Student: What surface does this minibinder cover on its target, an SCP2 domain-containing protein?

The target sequence: MATIEEIKNALNNWAKMLENPEIAEEFEGYNKTMQFIFPDINLNLQLVFKDKTAKVVDGFNDKAEMSLKVNSDLFMGISTGDIDPMEAFMNGELKPKGDLADLEKLEIFMDID

The starting binder, 80 residues long: SLRELADELDRFLRENSFEDPLVAIIIYFTVYDVRRNGNGENPEESIRALRMAKEFFKKRGYEDRELDRILERMIEEYKN

Modelled complex:
């Protein structure tokens, strides 16, 4: 079970990836909210995108265009590259909602060597 | 080549409609994985992932001969 601080730190690292202009270009004109739901620790976080930038916001957003439901330990394993996100999807451990076009952007953040 | 097979699978994804969005997501990540790992540095892990994807599609009731053929050829390329 990961801490709230560890989860926020990982999401902040994802947001900081948009400081790279090549990655930022993938988010040109992208103004949407990706919601993260961690039921094992009763935590809701948001990654809010505004035209080539992103920031982490606390809490639940009922207008988020997409969501990812995942336990905290699994999320940390994906973010560190220890867990294959494709396997997590196939096993039902990573539960997405939203349009495929929006969900495809998760690959940018889950592109771990 | 694995690059050509990844391009075939990507075209398959873009040219077909999927009632189950998770099927499309898994195909998308398969294309992505093969493009990253197409140099064959860890073929056993790549083969395992491809076999898991084939089993996943079967369990979800999604059967398509072109998809199965592409995945089998990817597995064979990793073996060589």
């Amino acid at each position: 079970m990961a801490t709230i601080e560890e989860i926020k730190n990982a999401l902040n690292n994802w947001a900081k990836m948009l400081e790279n202009p090549e990655i930022a270009e993938e988010f040109e004109g992208y103004n949407k909210t990706m919601q993260f739901i961690f039921p094992d620790i009763n935590l809701n976080l948001q990654l809010v995108f505004k035209d080539k930038t992103a920031k982490v916001v606390d809490g639940f957003n009922d207008k988020a265009e997409m969501s990812l439901k995942v336990n905290s330990d699994l999320f940390m394993g994906i973010s560190t590259g220890d867990i294959d996100p494709m396997e997590a999807f196939m096993n039902g451990e990573l539960k997405p909602k939203g349009d495929l076009a929006d969900l495809e952007k998760l690959e940018i953040f889950m592109d771990i060597d | 080549s694995l690059r050509e097979l990844a391009d075939e699978l990507d075209r398959f994804l873009r040219e077909n409609s999927f009632e189950d969005p998770l099927v499309a997501i898994i195909i998308y990540f398969t294309v992505y994985d093969v493009r990253r790992n197409g140099n064959g540095e860890n073929p056993e892990e790549s083969i395992r992932a491809l076999r898991m994807a084939k089993e996943f599609f079967k369990k979800r009731g999604y059967e398509d001969r072109e998809l199965d053929r592409i995945l089998e050829r990817m597995i064979e390329e990793y073996k060589n």

Tutor: It covers a mostly helical patch where the target's nonpolar M86, F89, M90, P96 and L103 lie beside its acidic E87, E104, E107, D111 and D113. The binder's second and third helices rest against it. Every target residue we discuss is numbered above 80, so lower numbers belong to the binder. The structures and outcomes here all come from computation, with no measurements behind them.

Student: The first step is R36L, in helix 2. Is its effect on affinity enhancing, neutral or detrimental?

Tutor: Detrimental, as predicted. R36 forms salt bridges with the target's D111 and D113. Leucine has no charge to offer them, which probably explains the loss, though the variant cannot be placed on the target with confidence. R36 stays.

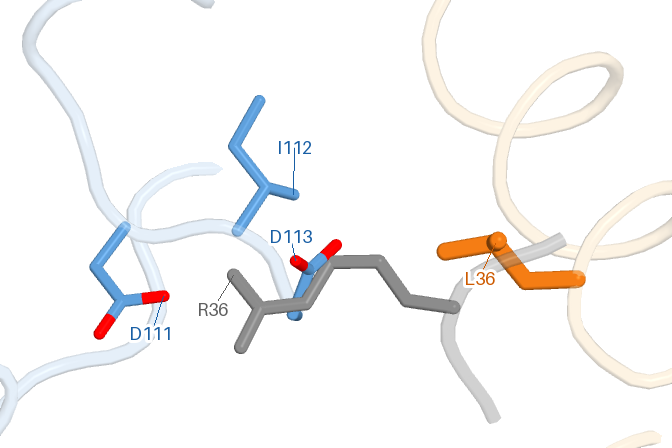
R36L beside target D111, I112 and D113, with the old side chain gray, the new one orange and target residues blue. Dashes in these pictures mark polar contacts in a single prediction; the discussion ignores those that don't recur across predictions.

Student: Judge R36Y: does binding drop?

Tutor: Yes, predicted binding drops. Tyrosine can donate a hydrogen bond, but that seems a poor replacement for a positive charge facing two aspartates. Its own contacts are uncertain, and the starting design stands.

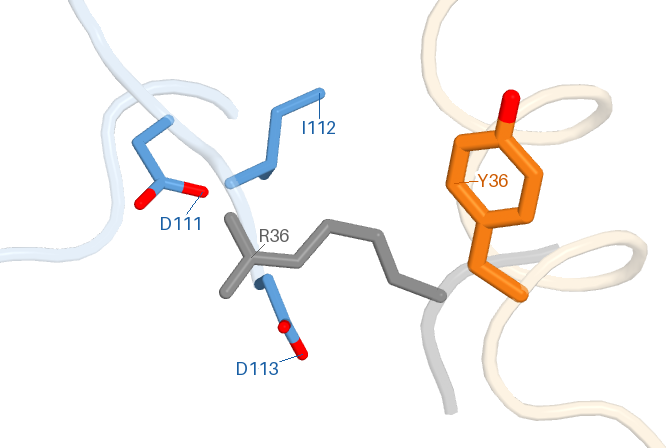
R36Y with target D111, I112 and D113.

Student: Does T30Y, also in helix 2, enhance binding?

Tutor: No, it is expected to reduce binding, so it is set aside. T30 only grazes the target's M86. A large ring might crowd that spot, but there is no reliable arrangement of the complex to confirm this.

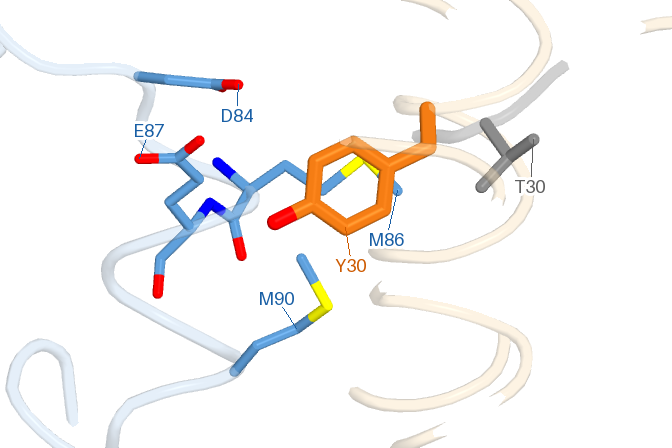
T30Y laid onto the earlier design's pose, with target D84, M86, E87 and M90.

Student: Is the combination of Y28H, R36Y and A53W deleterious?

Tutor: Yes, deleterious in the prediction. In helix 2, Y28 lies against the target's E104 and E107 and hydrogen-bonds to E107, while A53 in helix 3 just reaches M86 and M90. The new contacts are unresolved. R36Y is unfavorable alone, so we cannot tell what the other substitutions contribute. None is kept.

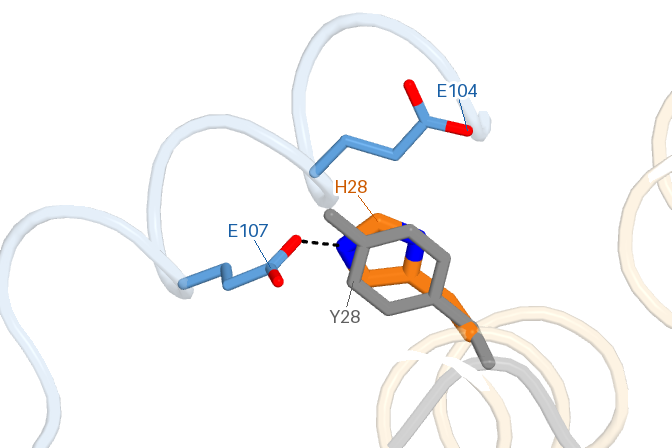
Y28H with target E104 and E107.

Student: With R14E, in helix 1, is binding increased, decreased or unchanged?

Tutor: Computed binding is about unchanged. R14 only brushes the target's E104 in this design, and glutamate makes no lasting contact, so there is apparently little to lose. The start remains the best design so far.

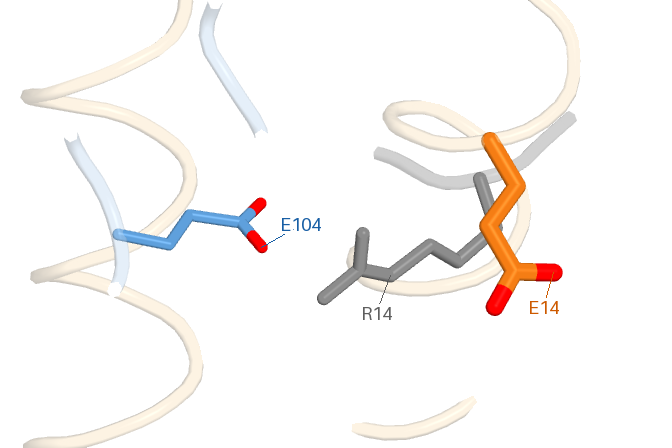
R14E with target E104.

Student: If A24F, R36W and E45R were the only differences, would binding remain the same?

Tutor: No, it is predicted to decrease. A24 in helix 2 skims the target's L100, and E45 in helix 3 has no steady partner. The variant's placement is uncertain. Removing the charge at 36 is again a plausible cause, but this step does not isolate it. All three are discarded.

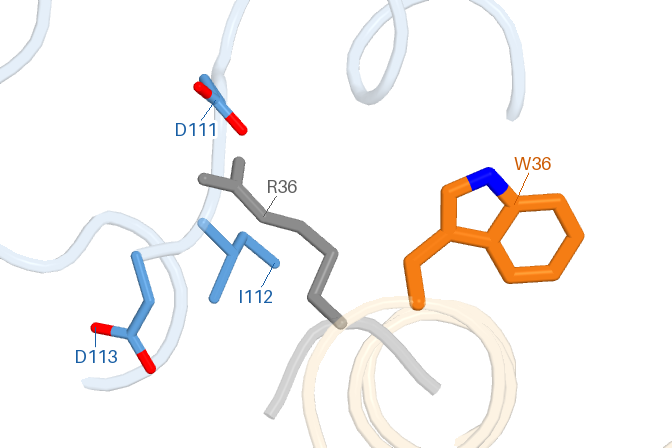
R36W with target D111, I112 and D113.

Student: How would you classify L22M: enhancing, neutral or detrimental?

Tutor: Detrimental to modelled affinity, so L22 stays. It sits in helix 2 against the target's F89. Methionine is also nonpolar, but unbranched and more flexible, and may fit the ring less snugly. With no dependable structure for the variant, that is a guess.

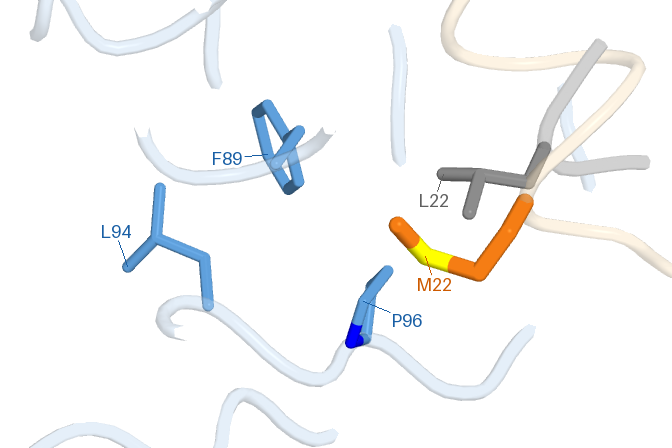
L22M with target F89, L94 and P96.

Student: Take Y28W, R36K and A49L together. Does binding drop?

Tutor: No, predicted binding climbs. W28 keeps tyrosine's contacts with the target's E104 and E107, including the hydrogen bond to E107. K36 preserves the positive charge and the salt bridge to D113, though not the one to D111. In helix 3, L49 lightly touches D84, M86 and E87, where alanine has no steady contact, and the binder's F29 now also meets P85. No single substitution can take the credit, and all three enter the best design so far.

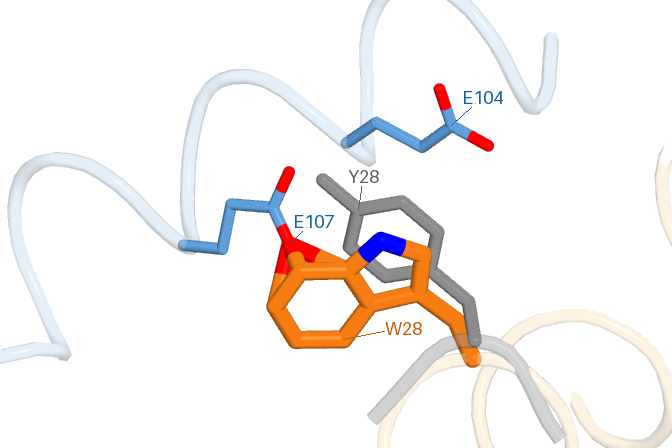
Y28W with target E104 and E107.

Student: Does R14H enhance the binding of that design?

Tutor: No, modelled binding is essentially unaltered. Neither arginine nor histidine holds a contact with the target here, which fits the result. R14 is retained.

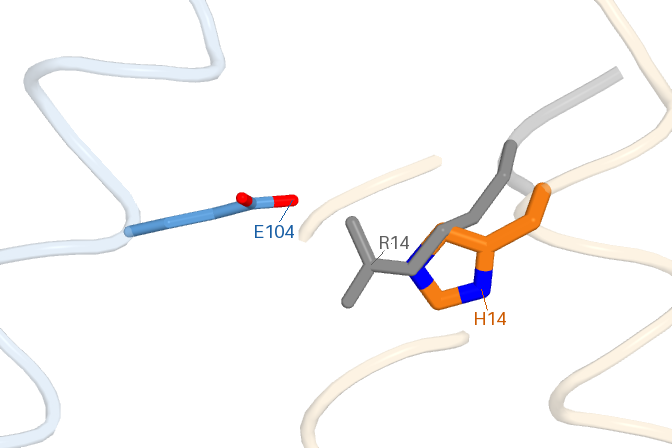
R14H with target E104.

Student: Are I25W, W28N and M52L together deleterious?

Tutor: Yes, severely so by prediction, and none is kept. I25 in helix 2 nestles among the target's F89, P96 and L103, W28 covers E104 and E107, and M52 in helix 3 meets E87 and M90. Tryptophan may be too bulky at 25 and asparagine too small at 28, but the effects cannot be separated, and no trustworthy pose emerges.

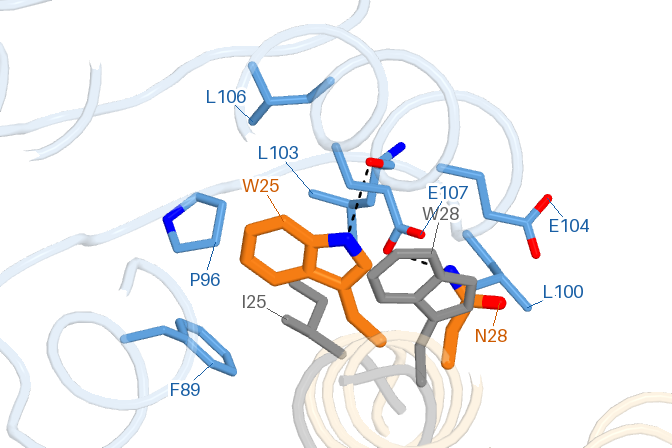
I25W and W28N with target F89, P96, L100, L103, E104, L106 and E107.

Student: Does R48E leave binding increased, decreased or unchanged?

Tutor: Decreased, in the computation. R48 in helix 3 forms a salt bridge with the target's E87, whereas glutamate finds no stable partner. The reversal likely costs that attraction and may add repulsion, so R48 stays.

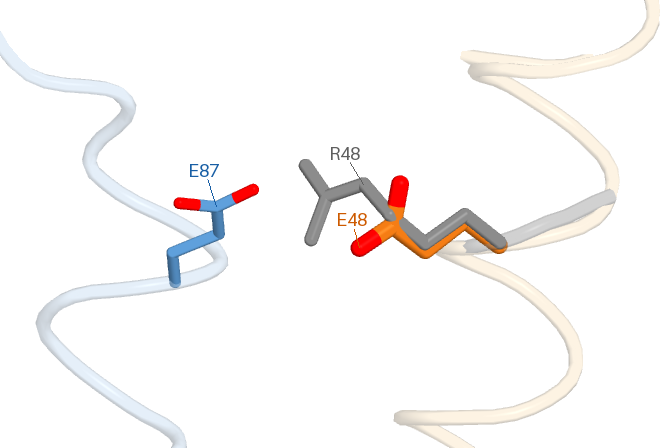
R48E with target E87.

Student: If F29L were the only difference from the best design so far, would binding remain the same?

Tutor: No, it is predicted to increase greatly, and L29 is carried forward. F29 in helix 2 contacts the target's P85, M86 and F89, and leucine keeps the latter two. Around it, the binder's W28 gains L100 and L103 while giving up its packing against E107, and L100 meets the binder's L13 instead of A24. Perhaps the smaller side chain lets the helix settle more closely onto the nonpolar patch.

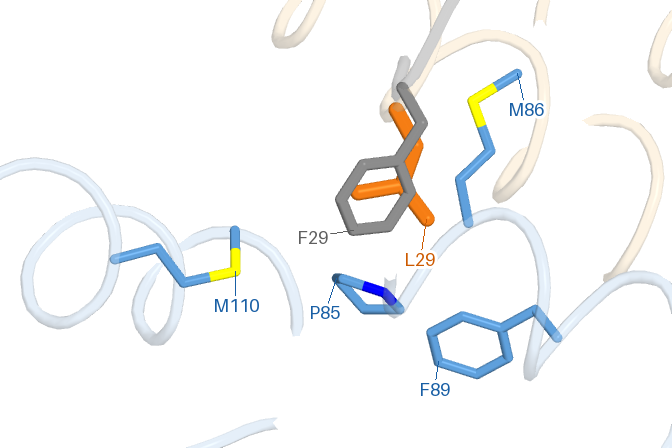
F29L with target P85, M86, F89 and M110.

Student: And R14F: enhancing, neutral or detrimental?

Tutor: Strongly detrimental to predicted affinity. In the current design, R14 forms a salt bridge with the target's E104. Phenylalanine makes no steady contact, and the binder's L49 also loses M86. The neutral results at 14 come from designs lacking this bridge, which suggests that arginine matters once it has a partner. It stays.

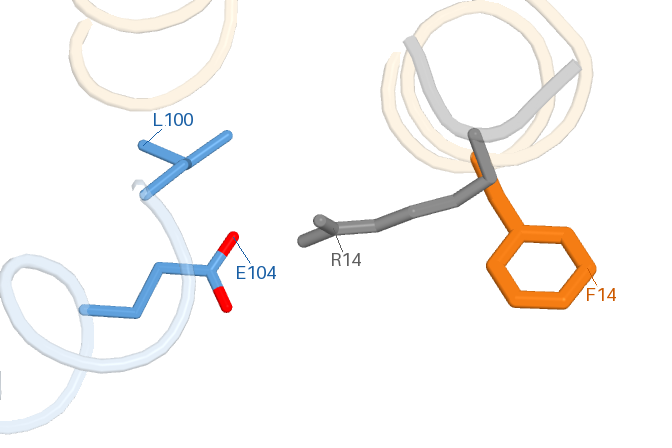
R14F with target L100 and E104.

Student: Judge the variant with W28A, L29K and K36L. Does binding drop?

Tutor: Yes, computed binding drops steeply, and the variant is discarded. Alanine removes the ring lying against the target's L100, L103 and E104, and lysine puts a charge where L29 meets M86 and F89. K36 by now only grazes M110 and D111. The first two substitutions look costly, but nothing isolates them, and the new contacts are uncertain.

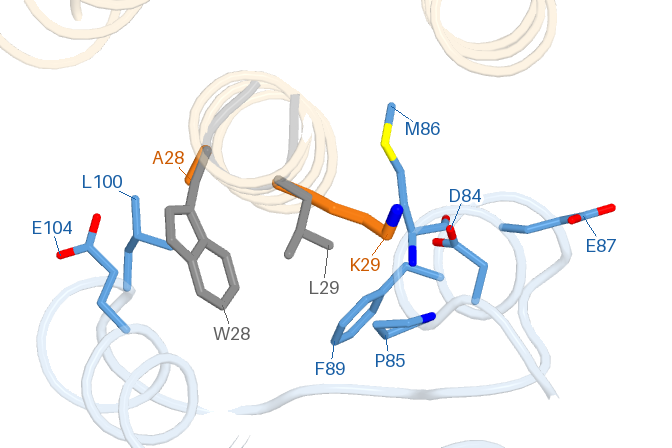
L29K and W28A laid onto the earlier design's pose, with target D84, P85, M86, E87, F89, L100 and E104.

Student: Does W28Y enhance binding?

Tutor: No, it reduces predicted binding. Tyrosine lies against the target's E104 and E107, but lacks tryptophan's contacts with L100 and L103 and its hydrogen bond to E107. Elsewhere, the binder's A24 gains L100 and I26 gains F89, while L49 loses M86. The larger indole ring seems better able to span nonpolar and acidic neighbors, and W28 is retained.

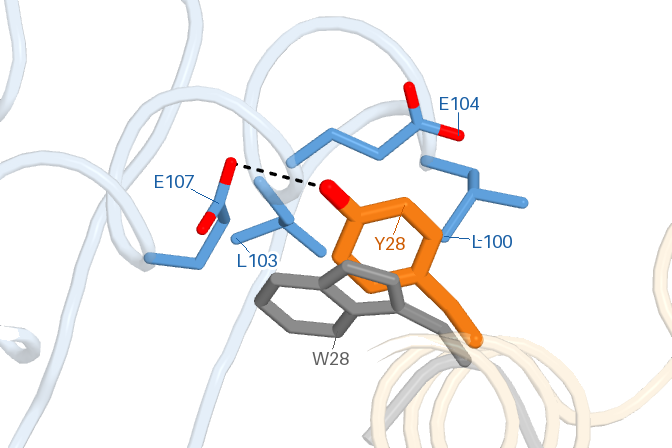
W28Y with target L100, L103, E104 and E107.

Student: Is it deleterious to combine N16Q, L22A and W28Y?

Tutor: Yes, it is modelled as deleterious. Position 16, in a loop, has no steady target contact either way, and A22 still touches the target's P96, as L22 does in this design. Y28 again misses L100 and L103, and the binder's I25 loses P96, although Y32 gains a hydrogen bond to E107. W28Y could account for the decline alone, leaving the other effects unclear. None is adopted.

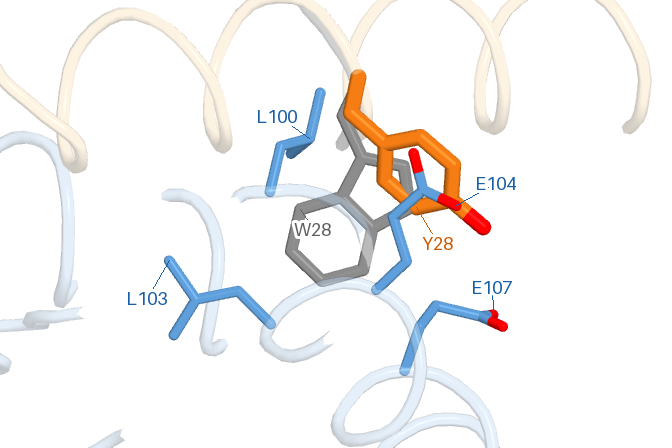
W28Y with target L100, L103, E104 and E107.

Student: Classify binding with W28H: increased, decreased or unchanged?

Tutor: Greatly decreased, by prediction. Histidine touches and hydrogen-bonds to the target's E104 and E107, yet reaches neither L100 nor L103, and the binder's L49 loses M86. Polar contacts apparently cannot make up for the lost nonpolar coverage. W28 stays.

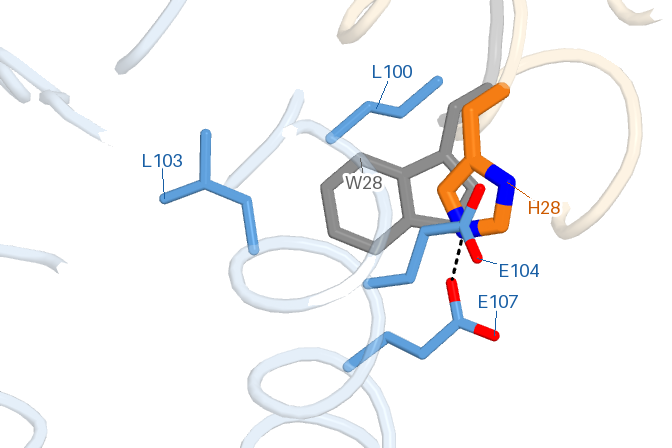
W28H with target L100, L103, E104 and E107.

Student: With D33H as the only difference, would binding remain the same?

Tutor: No, it is expected to increase. D33 in helix 2 holds a negative charge close to the target's D84. Histidine instead hydrogen-bonds to D84 and rests against both it and M86, plausibly turning repulsion into attraction. The binder's I26, L29 and T30 also gain F89, P85 and M86, respectively, while L22 loses P96 and M52 loses E87. H33 joins the best design so far.

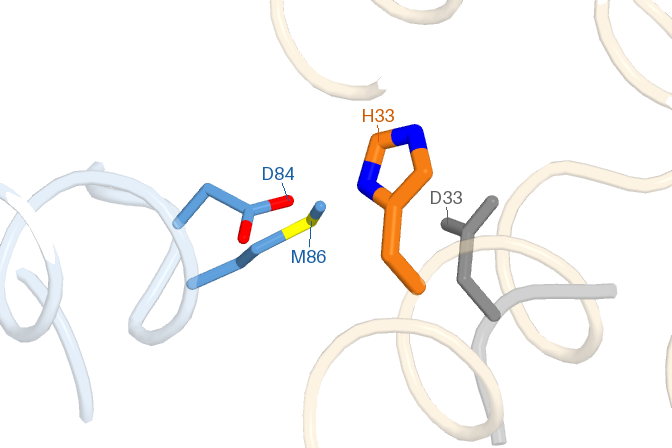
D33H with target D84 and M86.

Student: Is I25L enhancing, neutral or detrimental?

Tutor: Detrimental to computed affinity. Leucine keeps the target's F89 and P96 but loses L103, and the binder's W28 loses both L103 and its hydrogen bond to E107. These side chains are the same size, so the position of the branch probably matters. I25 stays.

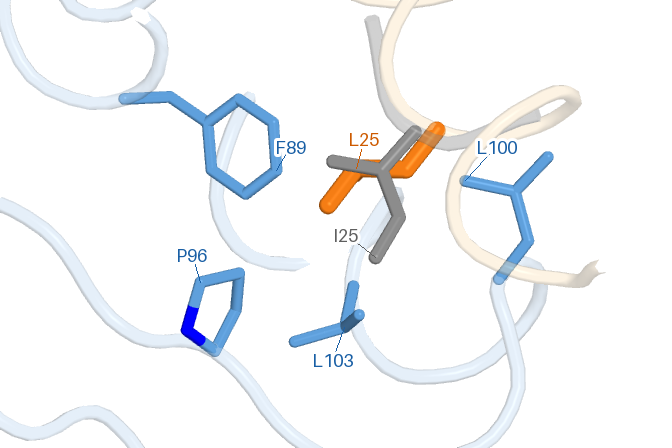
I25L with target F89, P96, L100 and L103.

Student: Which design is best overall?

Tutor: The one carrying Y28W, F29L, D33H, R36K and A49L. It ranks far above the start, and its interface is predicted with confidence.

Its sequence: SLRELADELDRFLRENSFEDPLVAIIIWLTVYHVRKNGNGENPEESIRLLRMAKEFFKKRGYEDRELDRILERMIEEYKN

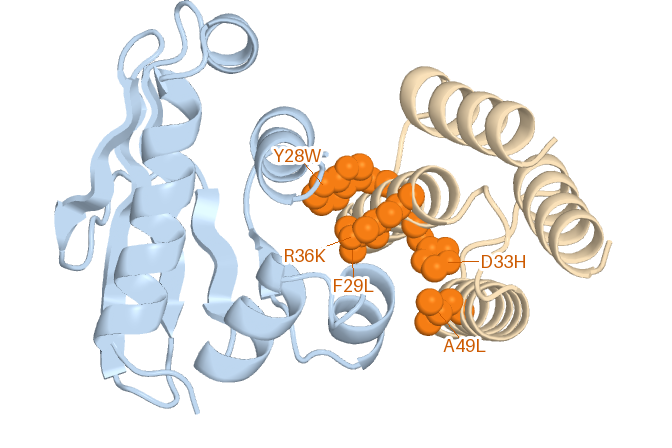
The whole final complex, with the target pale blue, the binder pale orange and side chains that differ from the start as orange spheres.

Student: What does this target want from a binder?

Tutor: The predictions favor a closely fitted nonpolar face on helix 2. That means isoleucine at 25 against the target's F89, P96 and L103, leucine at 29 against P85, M86 and F89, and tryptophan at 28, covering L100 and L103 while hydrogen-bonding to E107. The binder's L22, I26, L49, M52 and F56 extend that cover over M86, F89 and M90.

Around the acidic rim, they favor arginine at 14 for E104, arginine at 48 for E87 and histidine at 33 for D84. A positive charge at 36 appears useful in the starting design, though its role fades later.

They disfavor acids at 33 and 48, smaller rings at 28, phenylalanine at 29, tyrosine at 30 and removing an arginine that holds a salt bridge. Even the mild L22M and I25L lower predicted binding, so the nonpolar positions seem to need a matching shape as well as matching chemistry.